Tuning a minibinder against a bacterial NodB homology domain

The target, from a bacterial NodB homology domain-containing protein: MWRLKDTSINDVSSGKVSADLLYQNGFKVIGWDIEWQHDAKTKVPIQTVTDIMELIEMRLKENKTVRKGHLVLLAHDEMFRMGWEESELKKLIGKLKRRGCYRFEHLRNYPD

The starting minibinder, 77 residues long: PPSLYIFFAFQFPGLSSLPVAVPRSRDPATARKVLKELRKLGLVVGVAPELLDDDDDDDDDAKAFYDAFQKFLDEDQ

A model of the two together, with the target as the first chain:
Amino acid sequence: MWRLKDTSINDVSSGKVSADLLYQNGFKVIGWDIEWQHDAKTKVPIQTVTDIMELIEMRLKENKTVRKGHLVLLAHDEMFRMGWEESELKKLIGKLKRRGCYRFEHLRNYPD
Amino acid sequence: PPSLYIFFAFQFPGLSSLPVAVPRSRDPATARKVLKELRKLGLVVGVAPELLDDDDDDDDDAKAFYDAFQKFLDEDQ
Repeated sequence: MWRLKDTSINDVSSGKVSADLLYQNGFKVIGWDIEWQHDAKTKVPIQTVTDIMELIEMRLKENKTVRKGHLVLLAHDEMFRMGWEESELKKLIGKLKRRGCYRFEHLRNYPD
Repeated sequence: PPSLYIFFAFQFPGLSSLPVAVPRSRDPATARKVLKELRKLGLVVGVAPELLDDDDDDDDDAKAFYDAFQKFLDEDQ
């Protein structure tokens, strides 16, 4: 059993400890590159679909992702619970697919 | 071509400081048990919607959204 011995001396270490425990217990642990943020009260997204598309392009072009050639977008499902068909997420994915220069993958396939 | 991945975080405060966990097993009961133990240890993580700690009908909309998202993501690839 782990122990957090006081105090945040382990803040960076506790991220590693958490990752190791998750991995040992049947999880894959993945960092993210971009967070699609929302206002906590209104649930309105802070970045537009276009903003997110530009961030994706720039991060990949500049090799500023955790793993070169791989980009993880963190989204909060609360922002999209109005329904899939009207969601900004569907709009984003549709526009990215129309550009035709990305491969959408499931997180389970993220390289170790 | 570059690979894009999309992850949904649940409403957990402080998620931005911790890694995202994706279960390798598809057994939700086992994964949920492990997550409860890790949360007791102060290790907060985001998970796929099928691992939400409940219940129940309250999650039907989330599951429907996730299913539509996965289906759309897989189309034309």

The binder's first strand paired with the target strand from L71 to A75, and its second with target K28 to I30. Its first helix rested on target L21, L22 and F27, while its second covered a hydrophobic patch formed by target F80, W84, L89 and I93. All structures and binding outcomes here came from computed predictions, not measurements. Each step made substitutions in the parent sequence, meaning the best design up to that point.

1. With P1->K and R24->S in place, the target was predicted to be engaged about as well as by the parent sequence, which was retained. Binder K1 hydrogen-bonded to the backbone of target G100 and touched C101 and Y102. Serine gave up the arginine's hydrogen bonds to target Y23, G26 and F27, so a gain may have offset a loss.

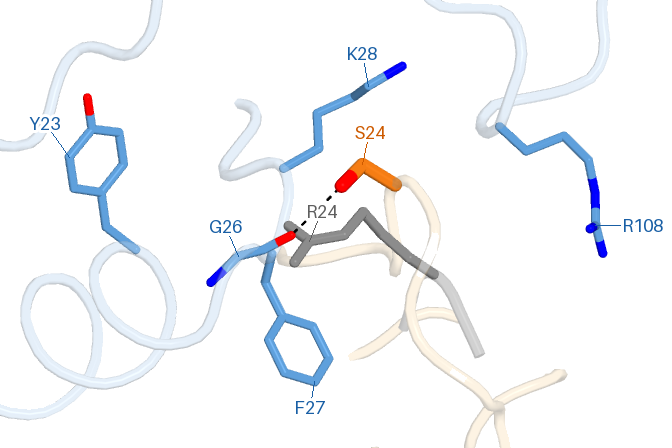
R24->S near target Y23, G26, F27 and K28, with the old side chain gray, the new one orange and target residues blue. Here and below, any dashes link polar atoms that lie close in one sampled model; only those that persist from model to model count as bonds in the text.

2. With R24->K, predicted affinity stayed roughly level, and the parent sequence stood. Lysine kept the backbone bond to target G26 and lay against F27 and K28. Arginine's extra hydrogen bonds to the target backbone were apparently dispensable.

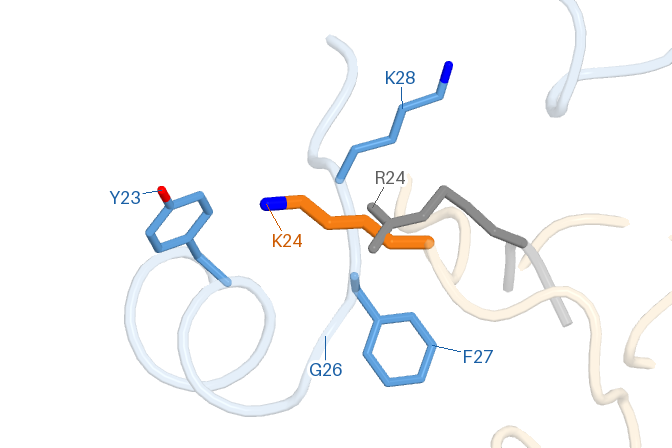
R24->K beside target Y23, G26, F27 and K28, with the old binder laid onto the new pose.

3. Carrying R26->F and L43->E, the binder appeared to match the parent sequence in the prediction, and neither substitution was kept. Binder F26 reached target R108 and E43 hydrogen-bonded to target S18, but binder R24 lost hydrogen bonds, perhaps cancelling the benefit.

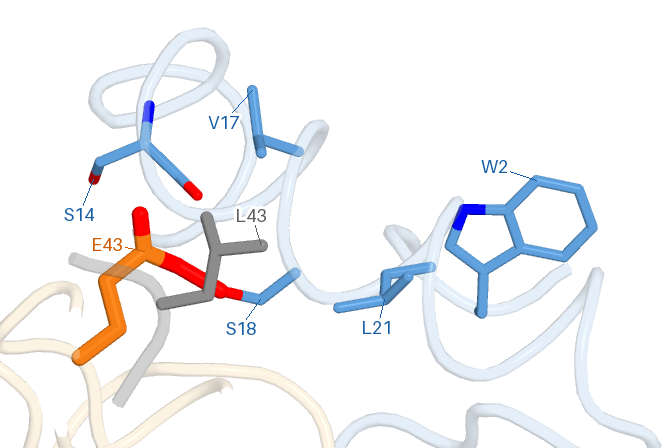
L43->E near target S14, V17, S18 and L21.

4. With F7->H and Q11->N, modelled engagement of the target improved, and both entered the parent sequence. Histidine preserved the backbone pairing with target L73 and A75, though it no longer reached L107. Asparagine hydrogen-bonded to target E78, which glutamine had only grazed. That bond may have helped, but neither substitution was tried alone.

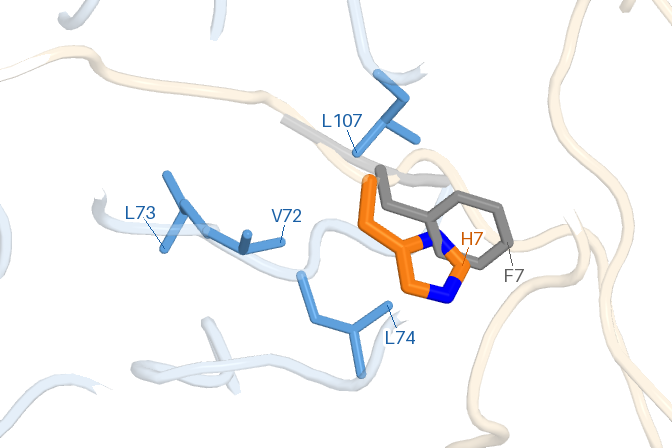
F7->H beside target V72, L73, L74 and L107.

5. After I6->M and A31->I, predicted affinity fell, and the pair was dropped. Methionine added a contact with target F104, and isoleucine sat on target F27 as alanine had. Binder R24 lost hydrogen bonds, but a similar loss had been tolerated in step 2, so the contacts left the decline unexplained.

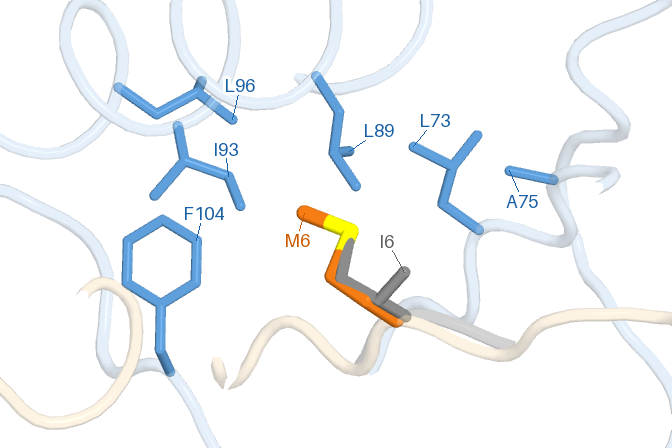
I6->M among target L73, L89, I93 and F104.

6. With I6->V and F10->L, the binder was computed to roughly equal the parent sequence, which stayed. Valine touched target L89 in place of L73, while leucine largely withdrew from target D77. Smaller hydrophobic side chains seemed acceptable at these first-strand positions in this pose.

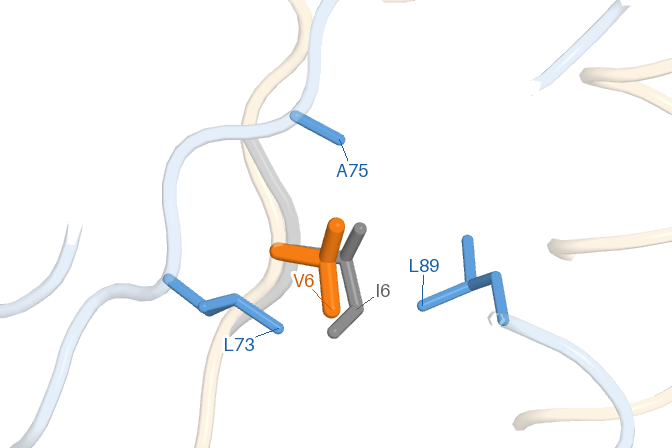
I6->V near target L73, A75 and L89.

7. With L4->P, the target was predicted to be engaged better, and proline was carried forward. Leucine, just ahead of the first strand, had nestled among target I56, L71, Y102 and F104. Now the pose shifted: binder P4 took over P2's contact with target L60 and its backbone bond to R103, while binder Y5 inherited S3's bond to target G69. In effect, the strand slid by two residues. Proline lacks a backbone NH and could not have maintained all of leucine's pairing, which may have favored the new alignment.

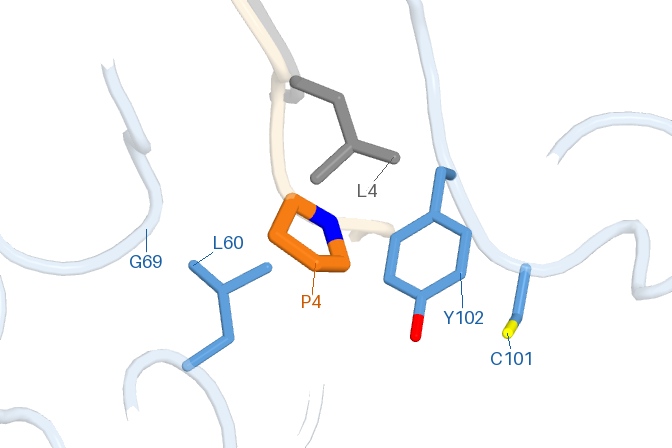
L4->P near target L60, G69 and Y102, with the old binder laid onto the new pose.

8. Following R26->E, predicted affinity rose, and glutamate joined the parent sequence. The loop arginine had hydrogen-bonded to target N109 but sat close to the positively charged target R108. Glutamate made no lasting contact, so relief of repulsion was the likeliest explanation. Removing the arginine in step 3 had brought no gain, but in that earlier pose it had not settled against the target.

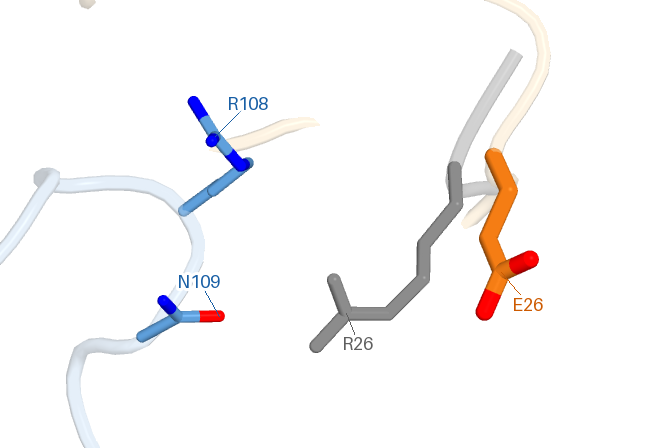
R26->E with target R108 and N109.

9. With F65->V, the binder was predicted to underperform the parent sequence, so phenylalanine stayed. From the second helix, its ring had spanned target F80, G83, W84, S87 and L89. Valine reached only F80 and was probably too small to cover this hydrophobic patch.

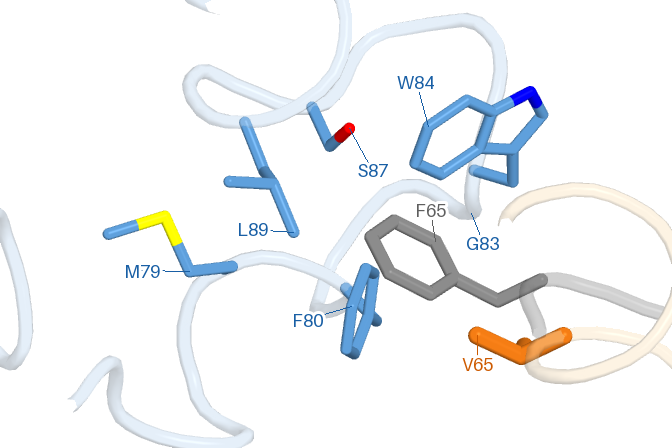
F65->V near target F80, G83, W84, S87 and L89.

10. With V20->F and A21->R, modelled engagement was poorer, and both were discarded. In the second strand, valine had paired with the backbone of target I30 and G31 and tucked against W32, L74 and L107. Phenylalanine lost all of this and touched target F27 instead, while arginine gave up alanine's fit against target F27 and V29. One or both seemed too bulky for the strands to stay paired there.

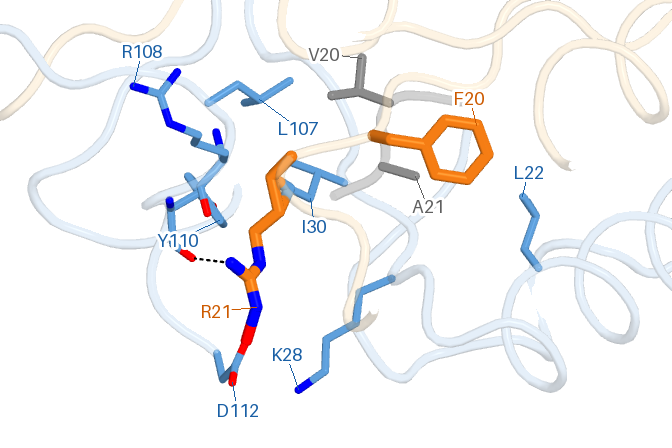
V20->F and A21->R near target K28, I30, L107 and R108.

11. After L38->S, predicted affinity dropped sharply, and the parent sequence was kept. This first-helix leucine had leaned on target L21, whereas serine only brushed L22, and binder P19 and V20 lost contacts too. A small polar side chain probably could not anchor the helix on these target leucines.

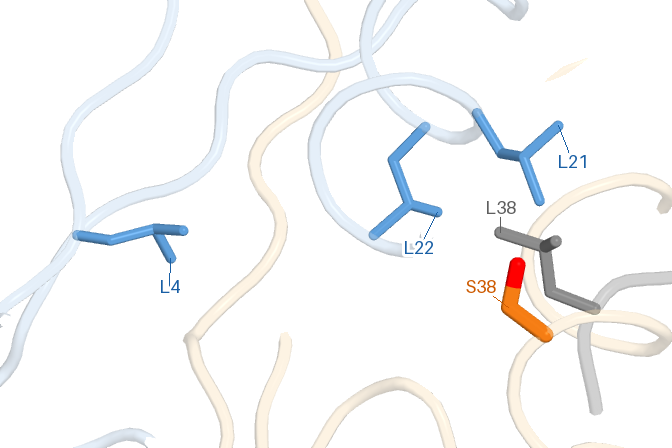
L38->S near target L4, L21 and L22.

12. With P19->A and A62->R, the binder was predicted to outbind the parent sequence and replaced it. Loop position 19 moved from target L22 and V29 to W2. In the second helix, position 62 traded a contact with target F80 for a salt bridge to D77, despite the positive target R81 nearby. Binder L15 and S16 also gained hydrogen bonds to target H76 and E35, respectively. The salt bridge and the rearranged loop were both plausible contributors, but their effects could not be separated.

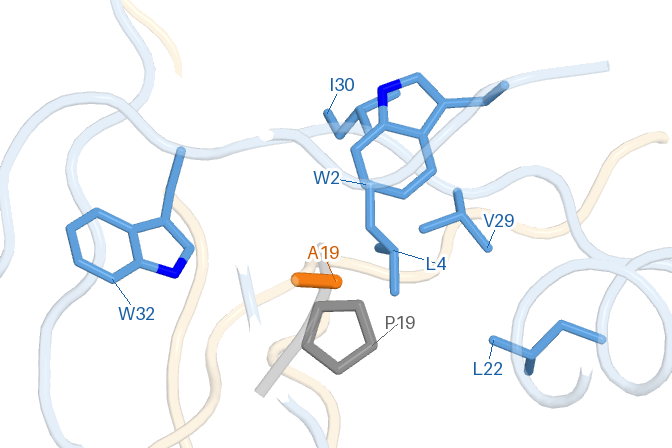
P19->A near target W2, L22, V29 and W32.

13. With L41->Q and F69->M, computed engagement was about the same, and neither was adopted. Binder position 41 remained at the fringe of the interface. Methionine met target W84, L89 and I93 just as phenylalanine had, suggesting that position 69 needed hydrophobic bulk more than a ring.

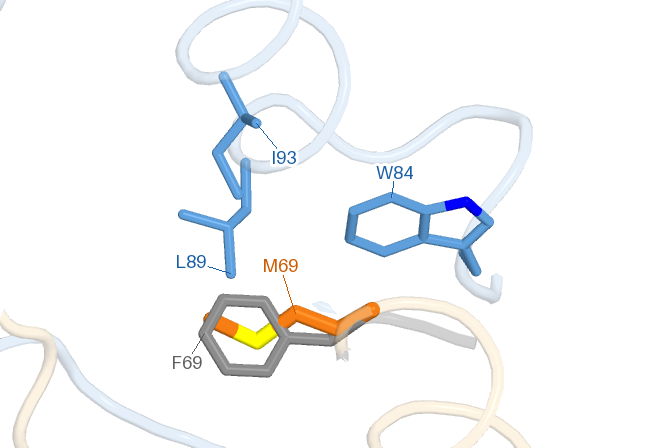
F69->M beside target W84, L89 and I93.

14. Following E26->L and T30->A, predicted affinity hardly moved, leaving the parent sequence as it was. Leucine found target G26 and F27, while binder position 30 stayed off the interface. This fitted the idea that shedding arginine's positive charge had mattered more than gaining a negative one.

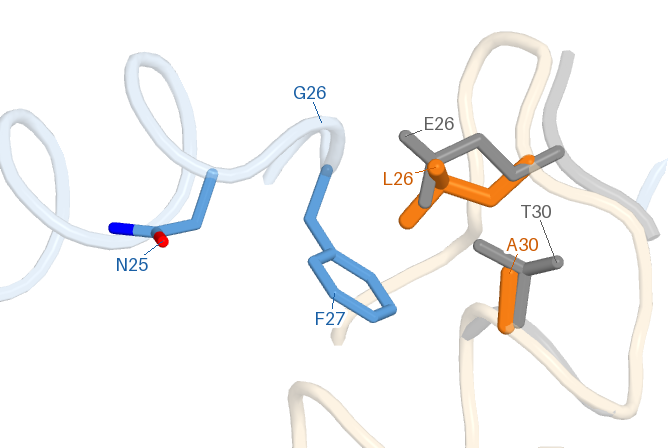
E26->L and T30->A with target N25, G26 and F27.

15. Carrying P23->V and F65->M, the binder fell far short of the parent sequence in the prediction, and the pair was rejected. Valine loosened the second strand's hold on target F27. Methionine kept target F80, G83 and W84 but missed S87 and L89, and the binder loop from G14 to L18 lost backbone hydrogen bonds. The result echoed step 9, although either substitution could have been responsible.

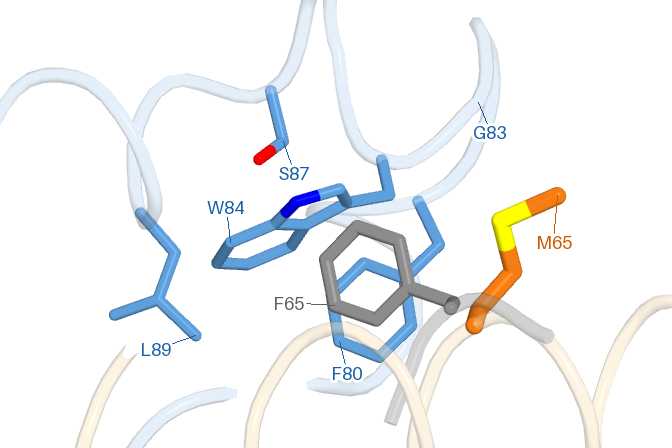
F65->M near target F80, G83, W84, S87 and L89.

16. With S16->A, the target was predicted to be engaged about as well as before, and serine stayed. Removing the hydroxyl cost this loop its hydrogen bond to target E35. That bond seemed to add little, as often happens when water can stand in for a polar partner.

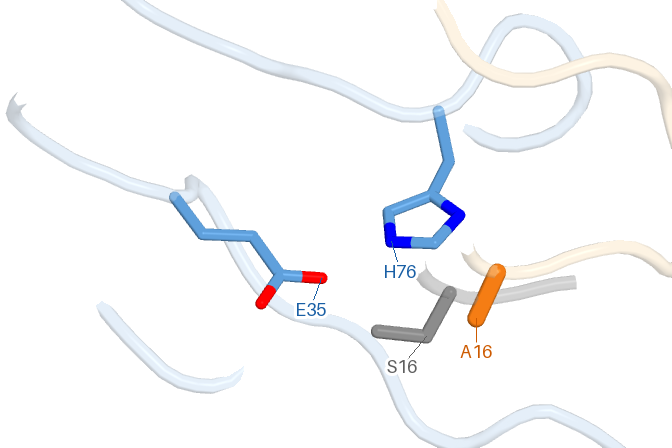
S16->A near target E35 and H76.

17. After I6->E, predicted affinity fell steeply, and isoleucine was retained. In the shifted strand, binder I6 occupied the hydrophobic pocket of target I56, L96, Y102 and F104. The variant could not be placed reliably, so its contacts were unknown, but the cost of burying a charge there was a likely cause.

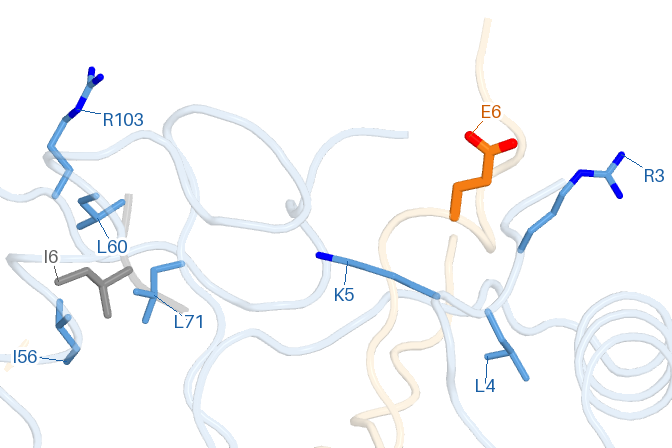
I6->E near target I56, L60, L71 and R103, with the variant laid onto the earlier design's pose.

18. With S16->A and L18->H, the binder was predicted to match the parent sequence, which stood. The bond to target E35 disappeared again, while histidine kept leucine's hydrogen bond to target W32. That bond came from the binder's backbone, which may explain why the side chain mattered little.

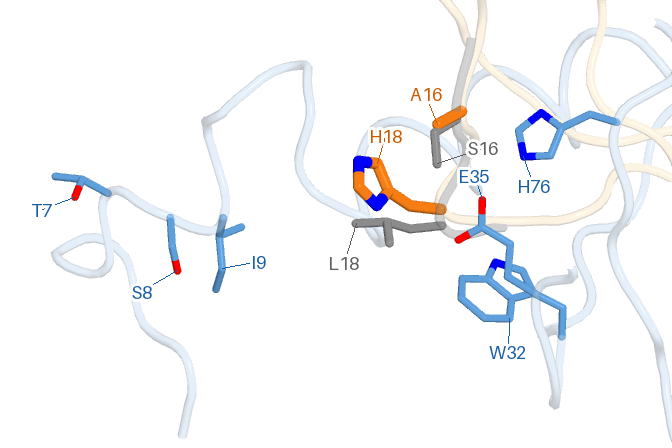
L18->H and S16->A near target I9, W32, E35 and H76.

The best design came from step 12 and was predicted to bind far better than the starting one, with a confidently modelled interface. It carried L4->P, F7->H, Q11->N, P19->A, R26->E and A62->R.

Its sequence: PPSPYIHFAFNFPGLSSLAVAVPRSEDPATARKVLKELRKLGLVVGVAPELLDDDDDDDDDRKAFYDAFQKFLDEDQ

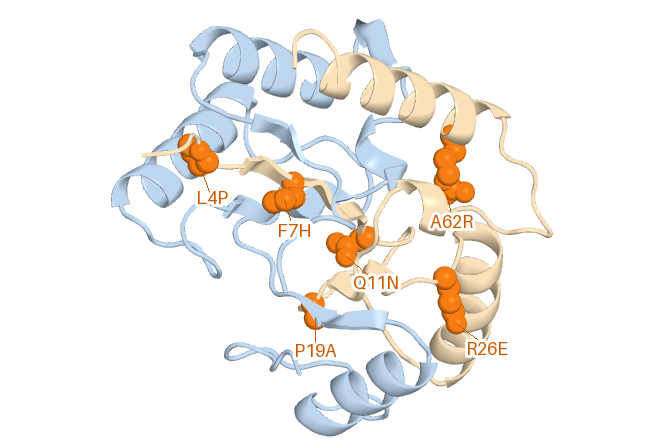
The whole final complex, with the target pale blue, the binder pale orange and side chains that differ from the start as orange spheres.

The predictions favored a binder that paired its strands with the target's backbone and covered the neighboring hydrophobic patches. Proline at binder position 4 went with the preferred alignment, in which I6 filled the pocket by target I56 and F104, and H7 and N11 hydrogen-bonded to target H70 and H76. In the second strand, compact V20 and A21, along with P23, suited the surface around target F27 and I30. The helices fared best with leucine at 38 against target L21 and phenylalanine at 65 against target F80, W84 and L89, while position 69 accepted methionine.

Around that core, the predictions favored an acidic or neutral residue at binder position 26 and, as a pair, alanine at 19 with arginine at 62 facing target D77. Binder positions 16, 18 and 24 tolerated the changes tried. The things to avoid were a charge at position 6, a positive residue near target R108, added bulk at 20 and 21 together, and smaller side chains at 38 or 65.